# Reshaping a minibinder against a molybdenum cofactor carrier

The binder covered a varied surface on a molybdenum cofactor carrier from Gigasporaceae: a helix bearing charged and hydrophobic side chains, a floor of strands, and the loops around them. The binder itself had 63 residues, with two helices joined by a loop.

Target sequence: MPKIIVISGDQTGVERAALDAAIDKNFEIEGFCTEGRLAEDDVLSERYNKLEELNTKSYLKRHEKNLQLGDKTLIIMISNLKIDDKTLPIVKEEESKTIYLDKNFEQNKTQINPLIKWIKNKEIKKLFISGPTESYNNNVNIYNITYNFLFHLLSELENLD

Starting binder: MTDEQRAQFKGLNILLAALAYVEGLRRFRKNPGGKSEEEIERDAEAFAERFLERLEAELERQQ

In silico complex, binder last:
């Protein structure tokens, strides 16, 4: 089975971590970014030049474009903020999966094998990964938690080839 | 909400607004009623805004 393509966008936090982990593990990336290539922190560096720039500044429309590009969507959340499933907008399990990461990496490792099975069983070729942006004032570094998790996930996927 | 909670919610807001927007688009495209794509997109943006308002209210009750 060929390596998956990691799709994400131009925001900080989960999306930046997904692109960086994919680049560092030599997985291909694809995706769209907003007009001006602007994120919460600054204009995107040339590292992310594969992202195709849209003619809108709307992150809502950009998110839809990336969702349409992917076969399935993985939403990564942090476990310290729980939102009732009935309160969230409907995201069908057949189209997406939501996981919650803890700042303790050892607790996150148990989620790797189920994700690998999901990716293989659904024959996912393009996986859209998204989640919250980097919080401006918190004790939880969502970028680092997500990067470390995805680096290990992609390492395991690579080893299964 | 505290300033820390507002900061955490801000980073989450972008994601949740996008998810609500996509759900709104799905619903409104199903029965467009003569509306243009631009009108449907504006309706989906409004849907996302109302969703975020309801979510903020729910989070305030959980404090």
């Amino acid at each position: 089975m060929p390596k998956i393509i990691v799709i994400s966008g131009d925001q900080t936090g989960v999306e930046r971590a997904a692109l960086d982990a994919a680049i560092d593990k030599n997985f291909e990336i694809e995706g769209f970014c907003t007009e001006g290539r602007l994120a919460e922190d600054d204009v995107l560096s040339e590292r992310y030049n594969k992202l195709e720039e849209l003619n809108t500044k709307s992150y809502l429309k950009r998110h839809e474009k990336n969702l349409q590009l992917g076969d399935k969507t993985l939403i990564i959340m942090i476990s310290n903020l729980k939102i009732d499933d009935k309160t969230l907008p409907i995201v069908k399990e057949e189209e997406s999966k939501t996981i919650y990461l803890d700042k303790n990496f050892e607790q996150n490792k148990t989620q790797i094998n189920p994700l690998i099975k999901w990716i293989k069983n659904k024959e996912i070729k393009k996986l859209f990964i998204s989640g919250p942006t980097e919080s401006y004032n918190n004790n939880v570094n969502i970028y680092n938690i997500t990067y470390n998790f995805l680096f290990h996930l992609l390492s395991e996927l690579e080893n299964l080839d | 909400m505290t300033d820390e909670q507002r900061a955490q919610f801000k980073g989450l807001n972008i994601l949740l607004a996008a998810l609500a927007y996509v759900e709104g688009l799905r619903r409104f495209r199903k029965n467009p009623g003569g509306k243009s794509e631009e009108e449907i997109e504006r309706d989906a943006e409004a849907f996302a805004e109302r969703f975020l308002e309801r979510l903020e209210a729910e989070l305030e009750r959980q404090q």

At the start, the binder's first helix supplied most contacts, running from target T133 past I75 to L60, K61 and E64. Its second helix touched target K61 and the T87–P89 loop.

All structures and effects on binding here were computed by a structure prediction model, so they are informed guesses rather than measurements. Each step made changes to the parent, meaning the best design so far, and was compared with it.

## 1. L19Y and Q62W

With L19Y in the first helix and Q62W in the second, the design was predicted to bind much worse. Binder L19 had rested on target P89 and V91. The larger tyrosine kept V91 and reached H63, I75 and I90, but left P89, while binder F51 lost target T87. The tryptophan made no lasting contact. The ring may have disturbed the fit against the target loop, although either change could have been responsible. Both were dropped.

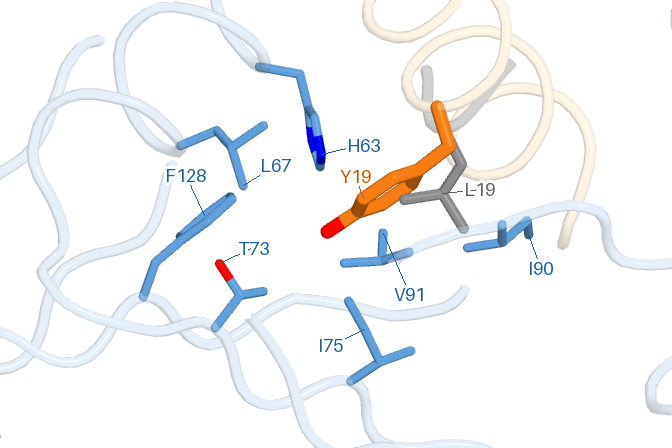
L19Y near target H63, I75, I90 and V91, with the old side chain gray, the new one orange and target residues blue. Each close-up shows one of several predicted models, with close polar atoms joined by dashes; some don't hold up in repeat predictions, and the text doesn't count them.

## 2. I14Q and A17G

The modelled interface improved when I14Q and A17G entered the first helix. Like the isoleucine, binder Q14 lay against target Q11 and Y59, though it gave up T133. Binder G17 only grazed target Y59 and L60. Nearby, binder Q8 gained a backbone hydrogen bond with target Y136, and binder K10 met target S135. A polar side chain plausibly suited this partly polar patch, and glycine may have let the helix settle closer. The pair became part of the parent.

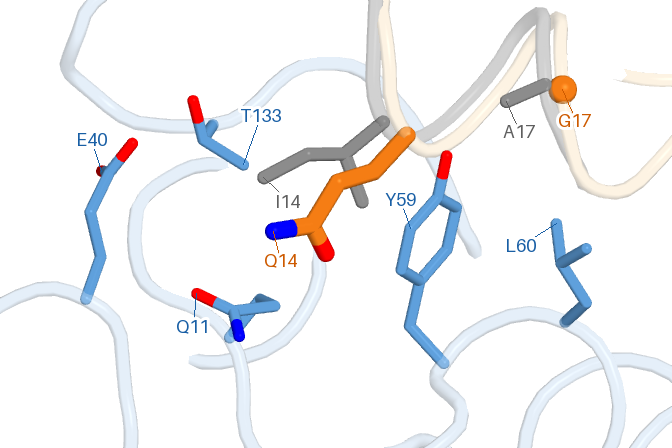
I14Q and A17G with target Q11, E40, Y59, L60 and T133.

## 3. Q5L and L15M

Q5L and L15M, both in the first helix, came out far behind in the prediction. Binder position 5 had no consistent contact with either side chain. Binder M15 retained the leucine's contacts with target I75 and G131 and added M77, but the binder lost packing on target S135 and L60 elsewhere. The longer methionine may have fitted the floor of the site poorly despite touching more of it. The parent was retained.

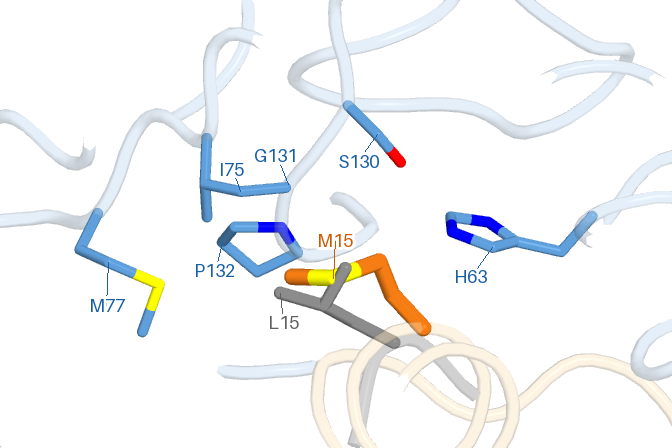
L15M among target H63, I75, M77, S130, G131 and P132.

## 4. Y21L and R54Q

Combining Y21L in the first helix with R54Q in the second was expected to hurt badly. The variant could not be placed reliably on the target, so its contacts were unknown. In the parent, binder Y21 spread across target L60, K61 and E64, whereas binder R54 had no regular partner. Loss of the broad aromatic ring was therefore the likelier cause. Neither change was kept.

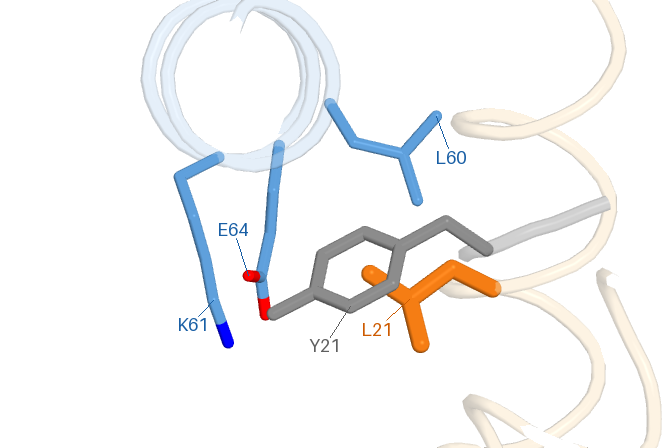
Y21L beside target L60, K61 and E64.

## 5. N13K and A18G

Two first-helix changes, N13K and A18G, gave a design predicted to bind better. Binder position 13 only brushed target Y59, before and after. Binder A18 had pressed on target H63, while glycine made just light contact with Y59, L60 and H63. Binder Q14 now formed a hydrogen bond to target R62. Removing a methyl group may have eased the approach to the target helix, though the lysine's share could not be separated. Both changes were carried forward.

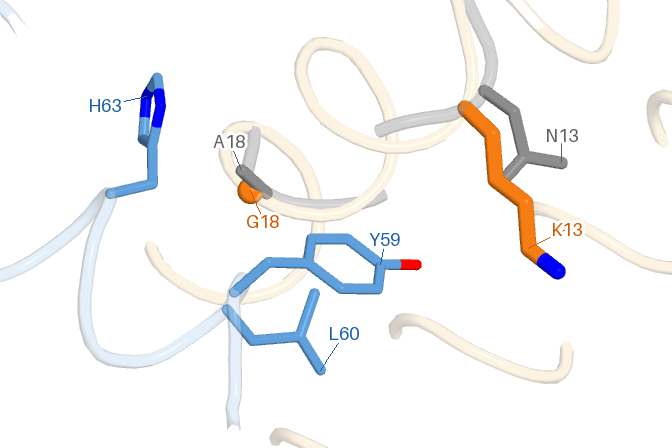
A18G and N13K facing target Y59, L60 and H63.

## 6. L15A and F51M

The modelled interface deteriorated sharply with L15A in the first helix and F51M in the second. Binder L15 had touched target I75, S130 and G131, but alanine reached only G131. Binder F51 had covered target T87, L88 and P89, and methionine kept only P89. The hydrogen bond to target R62 also vanished. Thinner hydrophobic packing at both sites probably explained the decline, and the pair was discarded.

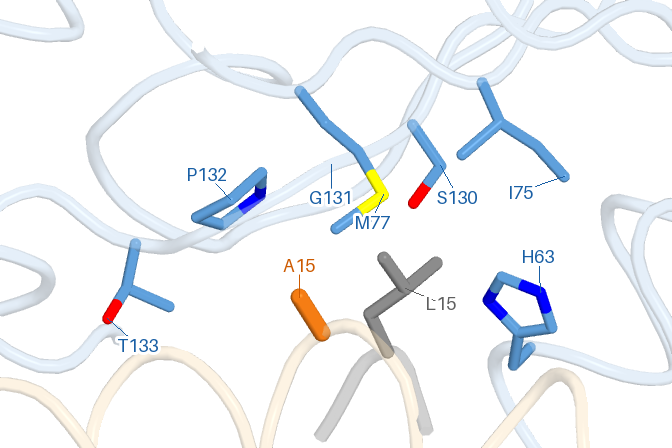
L15A with target I75, M77, S130, G131 and their neighbors.

## 7. A7M and L19Y

Pairing A7M with L19Y in the first helix left predicted binding about the same. Binder M7 reached target N138. This time binder Y19 held the leucine's contacts with target I75 and P89, added H63, L67 and I90, and hydrogen-bonded to S96. However, binder F51 lost target T87 and L88, and binder L55 lost target I83, so gains and losses may have cancelled. Tyrosine seemed tolerable here, with a different parent and partner than in step 1, but the parent stayed.

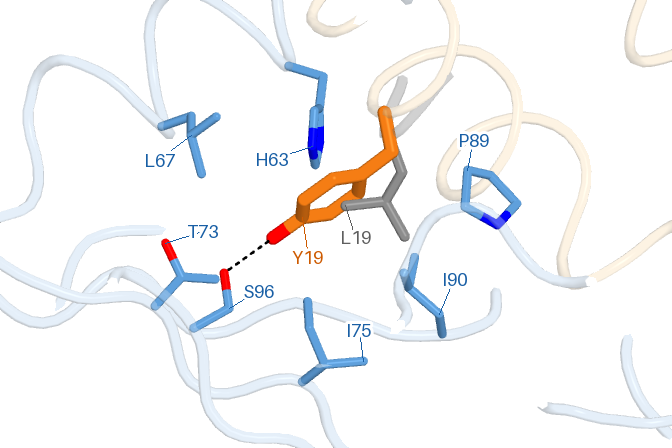
L19Y among target H63, L67, I75, P89, I90 and S96.

## 8. G18Y and E58G

A variant carrying G18Y in the first helix and E58G in the second was predicted to bind far worse. Binder Y18 packed against target Y59, L60 and H63, which glycine had only skimmed. Yet the binder lost its hydrogen bond to target R62, along with Y21's contact with target E64 and F51's with target T87. The ring may have wedged the helices apart. Glycine at binder position 58 removed a faint contact with target T87 and could also have loosened the second helix. Both were rejected.

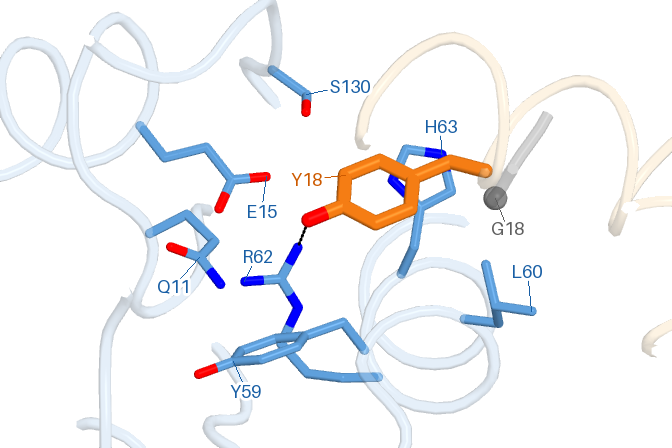
G18Y opposite target Y59, L60, R62 and H63.

## 9. Q14S and F51Y

Q14S in the first helix, together with F51Y in the second, came out level in the prediction. Binder S14 preserved the hydrogen bond to target R62 but no longer packed on Q11 or Y59. Binder Y51 gained a hydrogen bond to the backbone of target T87, kept P89 and let go of L88. The new bond may have offset the lost packing. The parent was unchanged.

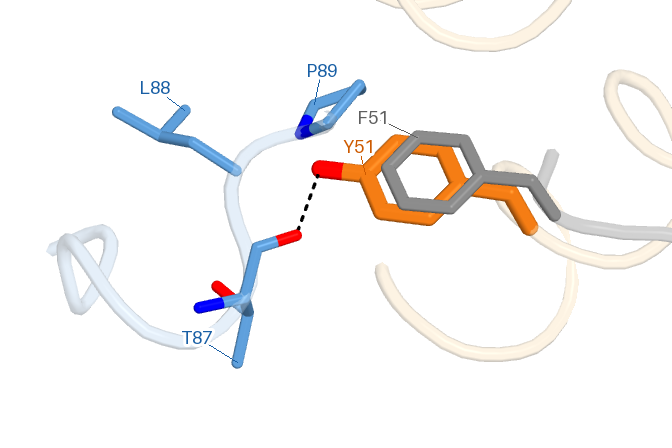
F51Y against target T87, L88 and P89.

## 10. L15I and V22N

The first-helix changes L15I and V22N were expected neither to help nor to hurt. Binder I15 stayed on target S130 and G131 but lost I75. Binder N22 kept the valine's contacts with target E64 and L67 and added a hydrogen bond to E64, while binder R29 lost its salt bridge to that glutamate. One polar interaction appeared to have replaced another, and neither change was adopted.

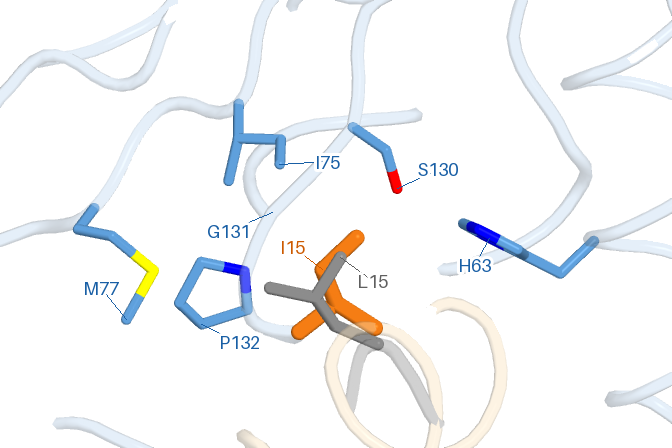
L15I near target I75, M77, S130 and G131.

## 11. A20P and E45L

With A20P in the first helix and E45L in the second, the design fell far behind in the prediction. No trustworthy binding arrangement emerged. Binder A20 had hardly touched target P89, but proline lacks a backbone NH and probably disrupted the main binding helix. Leucine also could not replace the salt bridge from binder E45 to target K61. Either could have sufficed, and both were dropped.

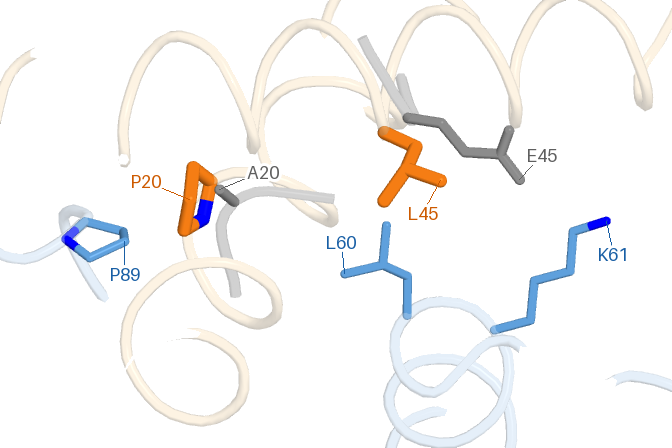
E45L and A20P, laid onto the parent's pose, with target L60, K61 and P89.

## 12. K10E and E49F

The modelled interface held steady under K10E in the first helix and E49F in the second. Binder K10 had leaned on target S135, whereas glutamate only grazed E40, T133 and S135. Binder position 49, previously out of contact, now set a phenylalanine against target L60. This looked like a trade of peripheral contacts, and the parent remained.

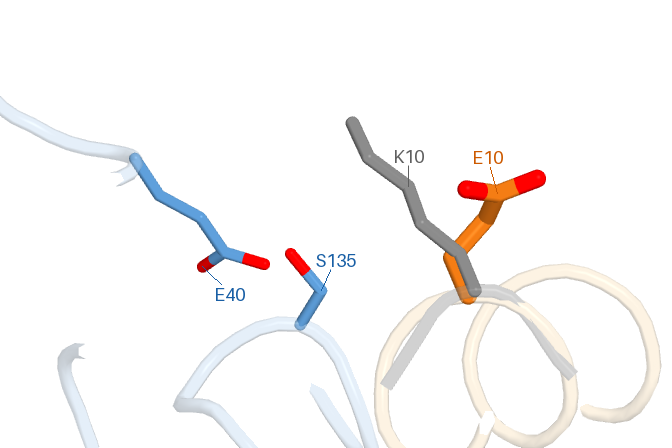
K10E beside target E40 and S135.

## 13. L19A and F51Y

L19A in the first helix and F51Y in the second came out ahead in the prediction. Binder A19 kept target P89 and gave up I75. Binder Y51 packed on P89 and again hydrogen-bonded to the backbone of target T87. Binder E4 and Q5 engaged target K82, although binder L55 lost target I83.

The smaller side chain at 19 may have helped the tyrosine settle against the loop. Since F51Y had brought no net gain alongside Q14S, the credit belonged to the pair, and both joined the parent.

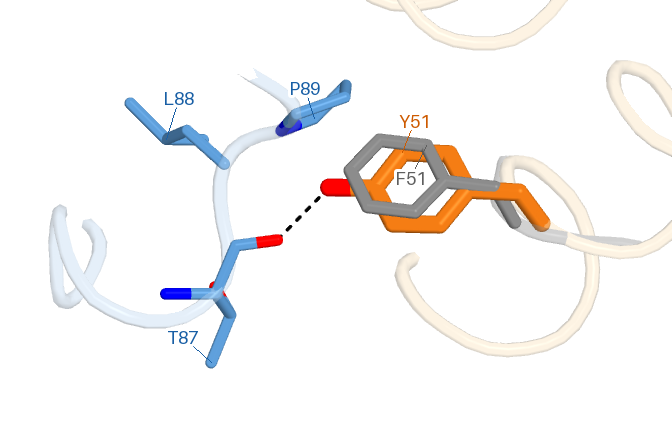
F51Y at the target loop formed by T87, L88 and P89.

## 14. Q14M and L25N

Introducing Q14M and L25N into the first helix made little difference to predicted binding. Binder M14 still packed on target Q11 and Y59 but could not hydrogen-bond to R62. Binder N25 exchanged the leucine's packing on target E64 for a hydrogen bond. The R62 bond thus seemed dispensable, or at least replaceable. The parent was kept.

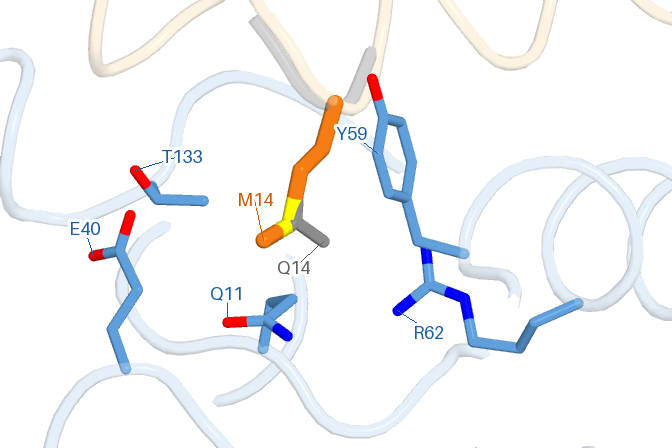
Q14M among target Q11, E40, Y59, R62 and T133.

## 15. Q5L and R54D

After Q5L in the first helix and R54D in the second, the design was predicted to bind about as well as its parent. Binder L5 lost the glutamine's hydrogen bond to the backbone of target K82 but packed on K82 and I83. Binder position 54 stayed clear of the target. Tolerance at both positions pointed toward L15M and Y21L as the costly changes in steps 3 and 4, though the parents differed. Nothing was carried forward.

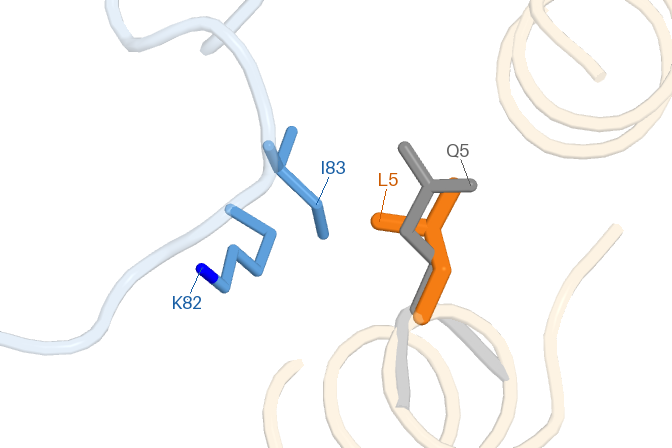
Q5L next to target K82 and I83.

## 16. G33Q and F47Y

G33Q in the connecting loop and F47Y in the second helix left the modelled interface essentially as good as before. Neither binder position made sustained contact with the target, with the old side chain or the new, which probably explained the indifference. The parent stood.

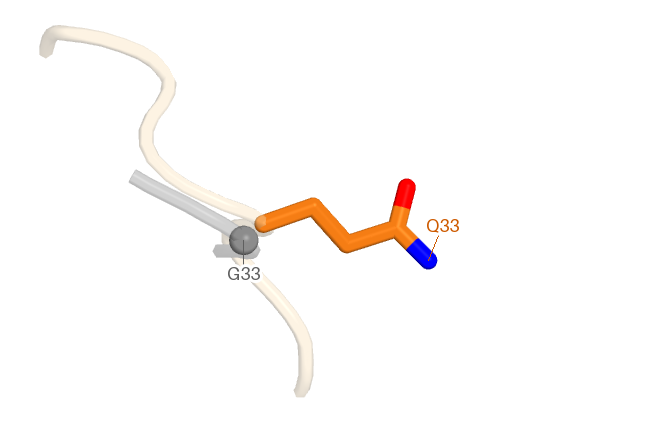
G33Q, with no target residue close enough to be drawn.

## What the predictions favor for this target

The best design came from step 13 and carried N13K, I14Q, A17G, A18G, L19A and F51Y. It was predicted to bind far better than the starting binder, with a confidently modelled interface.

Final binder: MTDEQRAQFKGLKQLLGGAAYVEGLRRFRKNPGGKSEEEIERDAEAFAERYLERLEAELERQQ

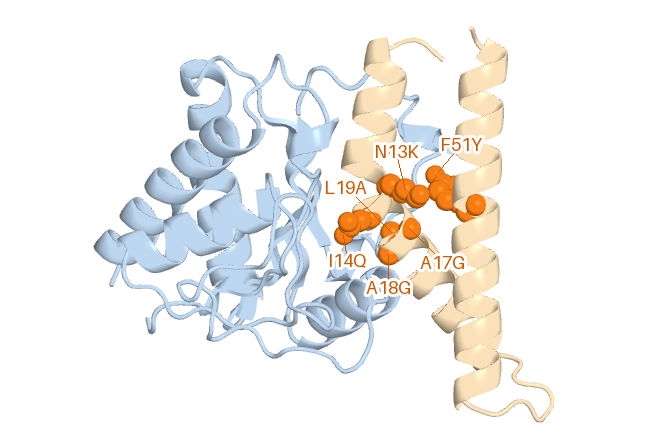
The whole final complex, with the target pale blue, the binder pale orange and side chains that differ from the start as orange spheres.

The predictions favored a first helix with small residues at binder positions 17, 18 and 19, flanked by hydrophobic anchors. Binder L15 filled the site by target I75 and G131, where isoleucine was tolerated but variants with alanine or methionine fared poorly. Binder Y21 appeared to need its ring to span target L60, K61 and E64. Binder position 51 suited an aromatic residue against target P89, with tyrosine also bonding to the T87 backbone.

Polar contacts framed this core. Binder E41 and E45 paired with target K61, binder Q8 bonded to target N80, K82 and Y136, and binder G11 met target T133 backbone to backbone. Binder L12 and L16 added packing on target M77 and L88, respectively. Of these, only E45 was varied. Binder positions 5, 10, 14, 22 and 25 accepted alternatives.

Because changes came in pairs, each warning is an inference. The predictions argued against bulk at binder position 18, proline within the first helix, and trimming the anchors at 15, 21 and 51. They favored a close fit along the whole helix over extra contacts from any one large side chain.